# Mutating a minibinder against an Ilyomonas limi DUF1566 protein

The target was a DUF1566 domain-containing protein from Ilyomonas limi: MVQMSRFALNTFIYLTDLHFKTSKPLPIMKAIIKTSLSFFLLLAVTSCTKERINSTATQSLNQTATAADASIQATLRIGDMHAGGIIFYLDSTKKHGLVAATKDQSSGIKWYNNTYIVTGAKGTIIGTGASNTTKIVNKQGSGKYAAKLCADLVLNGFSDWYLPSKQELNQLYKHRSKVPGLAATNYWSSTESDTNNAWDQEFGGGFKFADDKSFTIHVRAVRSF

The starting binder had 63 residues: MLNEKELEKRIKLYPKILLFILEEIEKIKDEKEKKSQLELVKERTKRFIKKVENGKEFKFEEA

The binder's two helices initially lay against a largely β-stranded target surface, where Phe207, Phe209 and Phe215 accompanied the acidic Asp200, Asp211 and Asp212. Its tail made backbone hydrogen bonds with target Lys208 and Ala210. All structures and binding outcomes here were computed, not measured.

Each mutant was built on the current lead, at first the starting design. Mutated positions belong to the binder, and their contact partners to the target.

1. Leu19Lys + Ile28Met + Gln37Thr replaced a leucine with no steady partner, an isoleucine grazing Thr185, and a glutamine touching Thr185 and hydrogen-bonding to Asn186. The mutant was predicted to bind better and became the current lead. The pose shifted: Thr37 hydrogen-bonded to Thr185, Met28 brushed Ala184, and binder Glu24 reached Gly204. The shorter threonine may have eased the fit against this loop, though its effect was not isolated.

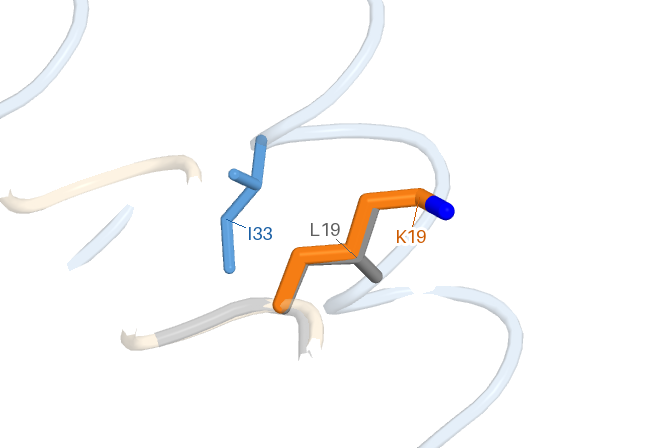
Leu19Lys near target Ile33, binders superposed, with the old side chain gray, the new orange and target residues blue. These views use one predicted model apiece and draw its polar contacts as dashes; only those that persist from model to model count as bonds in the text.

2. Phe20Trp + Glu26Leu enlarged a ring resting on Gly205 and Phe207 and replaced a glutamate without lasting contacts. Predicted binding was far worse. No reliable pose emerged; perhaps the indole was too bulky for that surface.

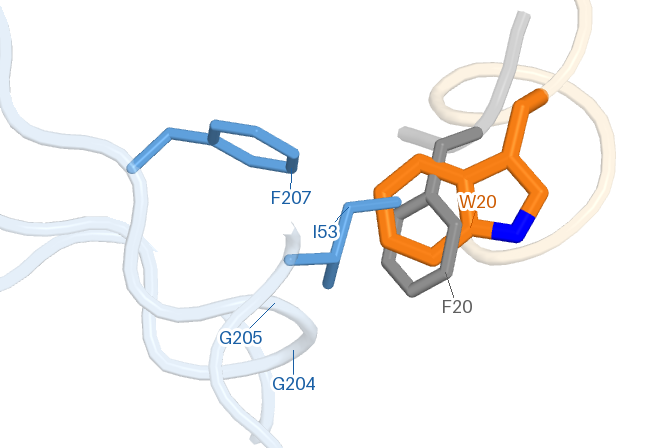
Phe20Trp overlaid on the earlier pose, beside target Gly204, Gly205 and Phe207.

3. Val41Thr + Lys42Ala changed a valine with no steady partner and a lysine lying against target Phe20. The pair was predicted to stabilize the complex and was kept. In a shifted pose, Ala42 met target Leu9, which Thr41 grazed. Binder Ile11 and Lys12 now touched target Phe20, and binder Glu4 reached target Leu26. Removing a long, charged side chain plausibly let the target's hydrophobic helices settle against the binder.

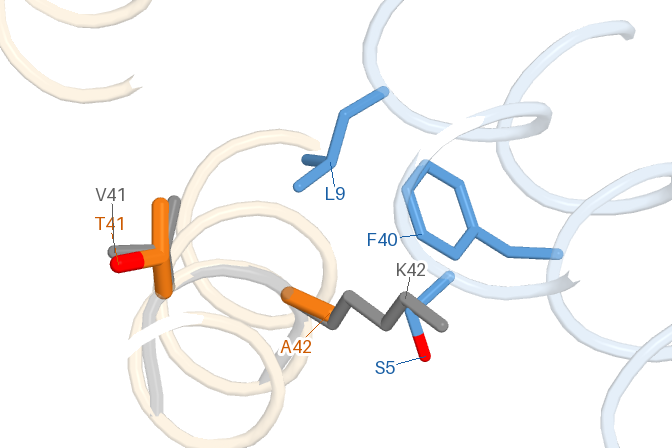
Val41Thr + Lys42Ala, binders superposed, with target Ser5, Leu9 and Phe40.

4. Glu33Leu + Lys46Glu altered a glutamate that touched Ala183 and hydrogen-bonded to His218, and a lysine on target Phe40. Predicted binding was essentially unchanged, so the current lead stayed. Leu33 lay on Thr185 and Glu46 still touched target Phe40; new packing may have offset the lost hydrogen bond.

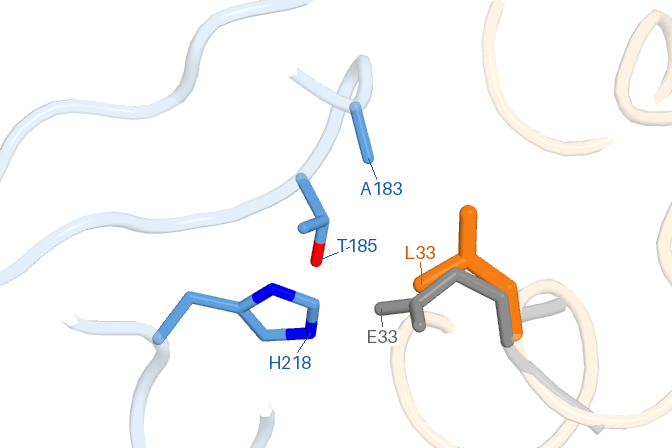
Glu33Leu with target Ala183, Thr185 and His218.

5. Lys35Arg + Ile49Val + Glu53Met + Glu62Leu changed residues touching, respectively, target Val2, a hydrophobic cluster (Phe12, Ile33, Leu37, Phe40), Lys34 and Phe207. The mutant was predicted to bind about as well and was set aside. Arg35 lost target Val2 and Val49 lost target Phe40, while Met53 added target Lys30 and Ile33, possibly an even trade.

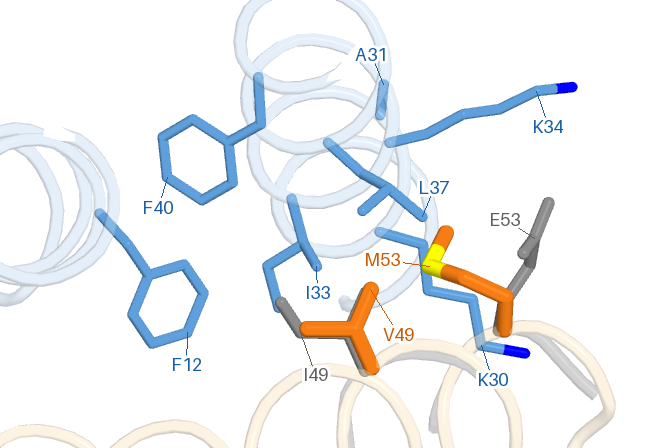
Ile49Val + Glu53Met with target Phe12, Lys30, Ile33, Lys34, Leu37 and Phe40.

6. Lys12Arg + Phe20Glu + Leu22Met involved residues lying on target Phe20, Gly205 with Phe207, and Leu9, respectively. The complex was predicted to be about equally stable, and nothing was carried forward. Arg12 added target Met29, Met22 retained its partner, and Glu20 kept only Phe207. The binder's ring at position 20 thus seemed dispensable, at least in this combination.

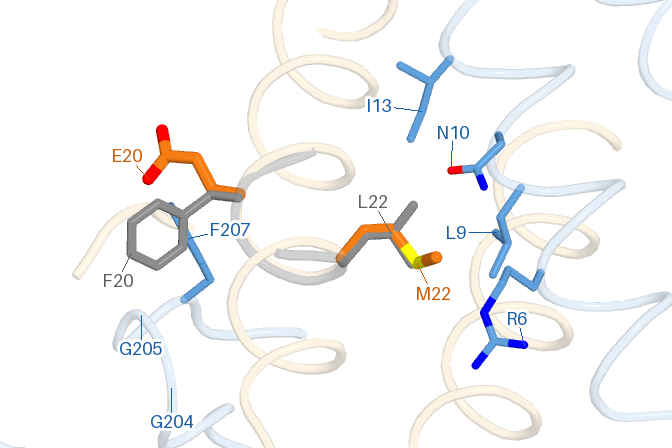
Phe20Glu + Leu22Met with target Leu9, Ile13, Gly205 and Phe207.

7. Leu40Tyr + Phe58Trp enlarged a leucine nestled among Asn186, Phe215 and Ile217 and a phenylalanine skimming Phe209 and Asp211. Together they were predicted to destabilize the complex greatly. The binder could not be placed with confidence. Crowding by Tyr40 is plausible, although Trp58 may have contributed.

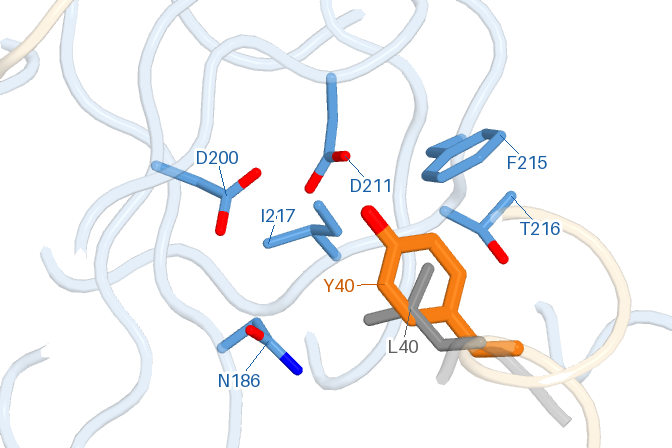
Leu40Tyr overlaid on the earlier pose, among target Asn186, Phe215 and Ile217.

8. In Glu4Asn + Leu7Tyr + Arg44Glu, Glu4 had touched target Leu26 and Leu7 had grazed target Lys30. Arg44 had formed salt bridges with Asp200 and Asp211, hydrogen-bonded to Asn186 and rested on Phe209. This mutant was predicted to bind far worse. It had no dependable pose, and a glutamate facing two aspartates would probably be repelled.

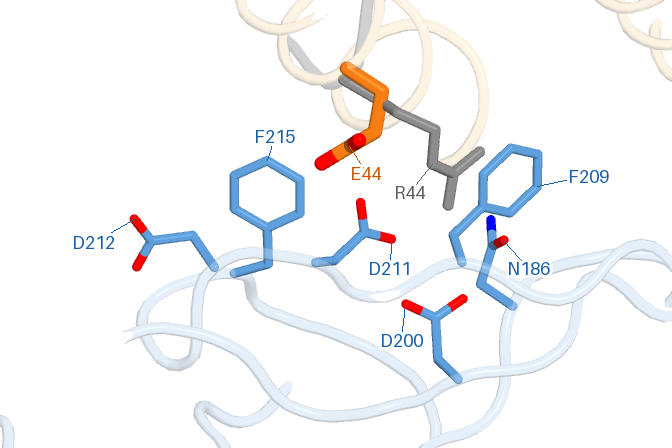
Arg44Glu overlaid on the earlier pose, with target Asn186, Asp200, Phe209 and Asp211.

9. Glu4Lys + Arg44Leu + Phe48Leu + Lys50Ser changed the same glutamate and arginine, a phenylalanine on target Phe12 and a lysine just reaching target Leu37. Much worse binding was predicted. The binder docked differently, with Leu44 on target Ile13 and Leu48 still on target Phe12. Leucine cannot pair with the aspartates, which may have released the earlier pose.

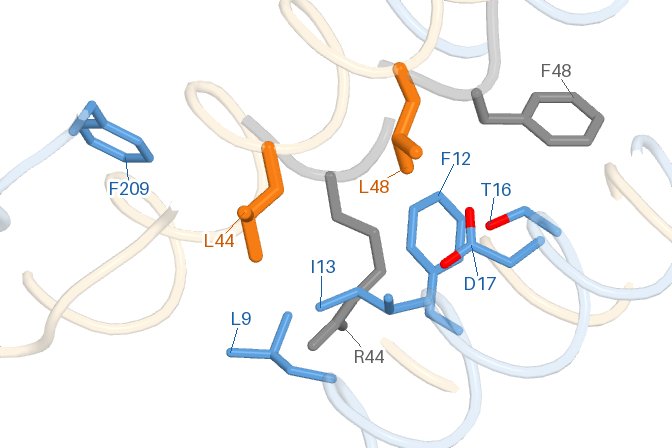
Arg44Leu + Phe48Leu, binders superposed, with target Leu9, Phe12 and Ile13.

10. Tyr14Arg + Arg44Asn replaced a tyrosine on target Phe12 and the aspartate-bridging arginine. The prediction was a strongly destabilized complex. No trustworthy pose was found. Asparagine is polar, but probably too short, and lacks the charge, to stand in for arginine; a charge beside target Phe12 could also have hurt.

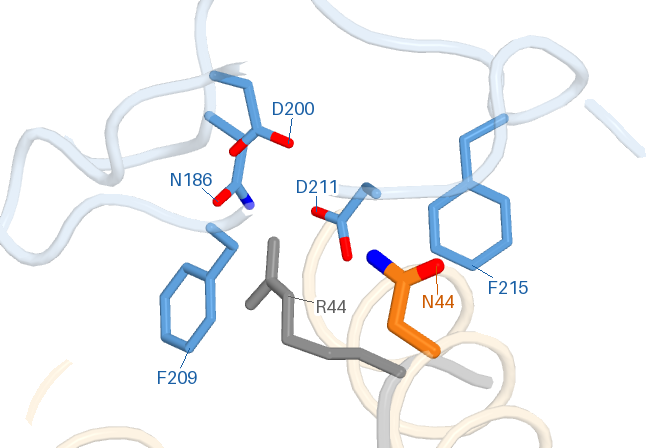
Arg44Asn overlaid on the earlier pose, with target Asn186, Asp200 and Asp211.

11. Glu26Asp + Glu33Leu + Lys46Glu + Arg47Lys extended mutant 4 to Glu26, salt-bridged to target Arg6, and Arg47, which hydrogen-bonded to Asn197 and touched Asp212 and Phe215. Predicted binding hardly moved, leaving the current lead in place. Asp26 kept its salt bridge and Lys47 formed one with Asp212, suggesting that preserving charge sufficed here.

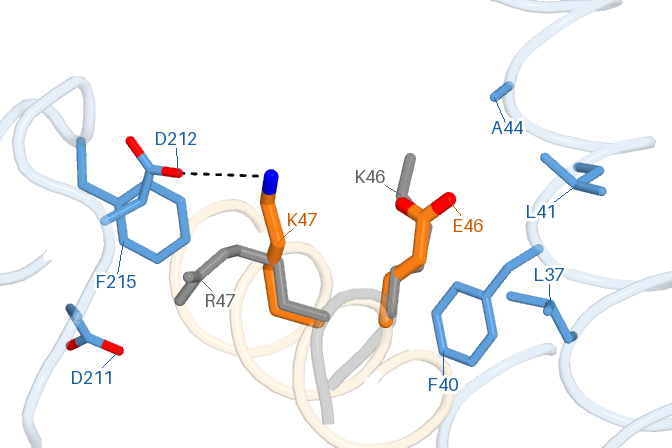
Lys46Glu + Arg47Lys with target Phe40, Asp212 and Phe215.

12. Glu33Leu + Arg47Lys used just two of those mutations, replacing the hydrogen-bond partners of His218 and Asn197. The pair was predicted to bind far worse. Its pose was uncertain, and the contacts do not explain the contrast with mutant 11. Tolerance of this pair apparently depended on the accompanying mutations.

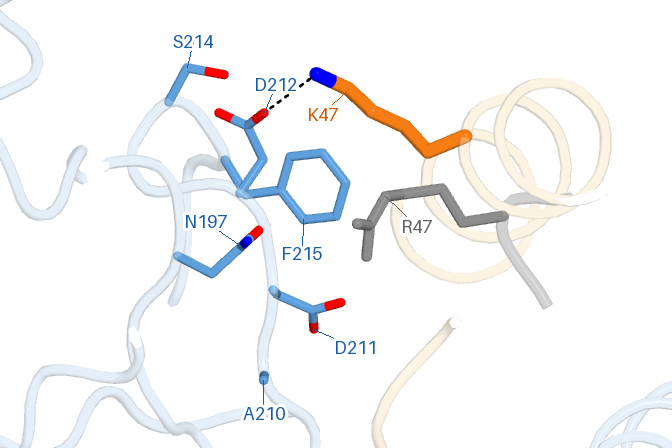
Arg47Lys with target Asn197, Asp212 and Phe215.

13. Ile21Leu + Arg44Glu reshaped a side chain on Glu202, Phe207 and Phe209 and reversed the charge facing Asp200 and Asp211. This was predicted to destabilize the complex severely. No convincing pose remained. As Glu44 was the only mutation shared with mutant 8, repulsion is the simplest reading.

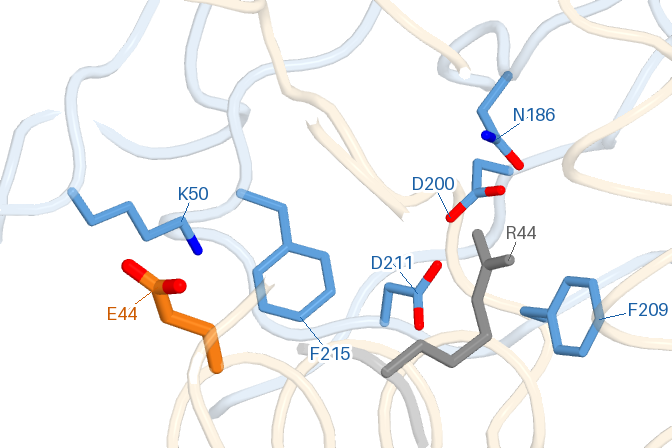
Arg44Glu overlaid on the earlier pose, near target Asp200, Phe209 and Asp211.

14. Arg10Gln + Glu33Leu + Lys46Glu + Ala63Asn revisited the partners of target His218 and Phe40, also changing an arginine without steady contacts and the terminal alanine on Gly206. Better binding was predicted, making this the current lead. Leu33 lay on Ala183 and Thr185, Glu46 and Asn63 kept their predecessors' partners, and Gln10 had none. Binder Arg44 gained packing against Asp211, while Arg47 lost its bond to Asn197. Comparison with mutant 4 implicates Gln10, Asn63 or both, though their contacts offer no explanation.

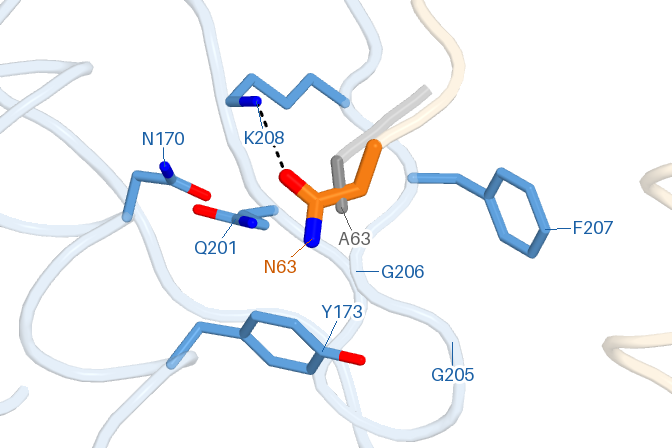
Ala63Asn with target Asn170, Tyr173 and Gly206.

15. In Ile11Val + Phe20Gly + Lys35Tyr + Glu61Arg, Ile11 had touched target Phe20, Met29 and Ile33, binder Phe20 had covered Gly205 and Phe207, and Lys35 had met target Val2. Glu61 had salt-bridged to Lys166, leaned on Trp199 and paired with the Lys208 backbone. The mutant was predicted to bind much worse. It could not be reliably positioned; lost packing, a helix weakened by glycine and repulsion from Lys166 are all candidates.

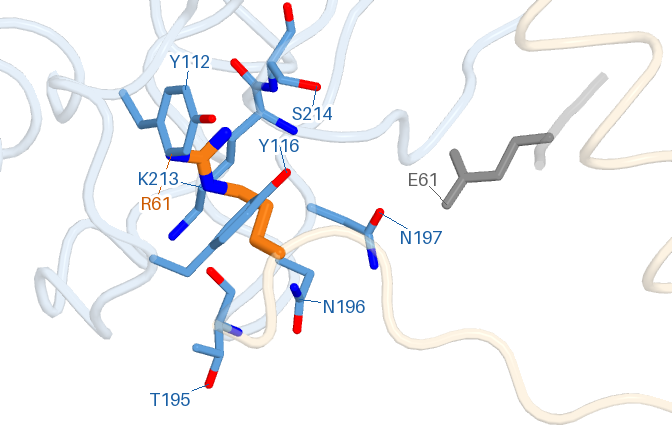
Glu61Arg overlaid on the earlier pose, with target Tyr112, Tyr116, Asn197 and Lys213.

16. Arg47Lys + Lys50Glu + Glu53Leu changed an arginine on Asp212 and Phe215, a lysine on target Leu37, and a glutamate grazing target Ile33, Lys34 and Leu37. Predicted binding stayed level, and the current lead was retained. Lys47 preserved the Asp212 salt bridge, and Leu53 settled against target Lys30, Ile33, Lys34 and Leu37. As in mutant 5, extra packing there seemed to bring no net benefit.

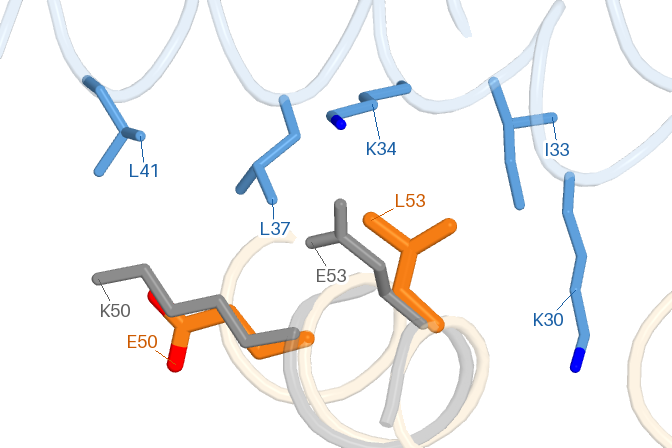
Lys50Glu + Glu53Leu with target Lys30, Ile33, Lys34 and Leu37.

The best design was mutant 14, which also carried the mutations of mutants 1 and 3. It had a confidently modelled interface and was predicted to bind far better than the start: MLNEKELEKQIKLYPKILKFILEEIEKMKDEKLKKSTLELTAERTERFIKKVENGKEFKFEEN

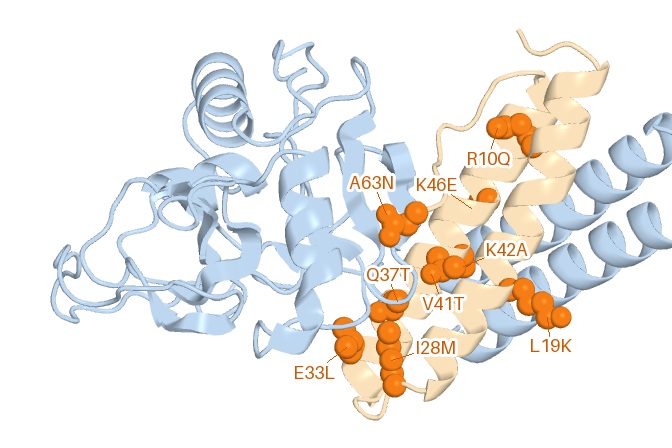
The final complex, target pale blue and binder pale orange, with side chains differing from the start as orange spheres.

The predictions favor a binder that engages both the target's strands and its hydrophobic helices. On the strands, the strongest case is for Arg44 facing Asp200 and Asp211: every mutant lacking it was predicted to bind far worse, although it was never changed alone. Around it, the favored binder has a leucine at 40, a positive charge at 47 for Asp212, and aliphatic side chains at 17 and 21 for Phe207 and Phe209. Thr37 hydrogen-bonds to Thr185, and the backbone-paired tail presents Glu61 to Lys166.

Against the helices, the predictions favor hydrophobic binder residues at 11, 18, 48 and 49, a small one at 42, and an acid at 26 for target Arg6. They argue against acidic or neutral replacements at 44 and, more tentatively, against tyrosine at 40, tryptophan or glycine at 20, and charge reversal at 61. Leu33 and Lys47 were tolerated only in designs that also had Glu46, so neither should be assumed safe without it.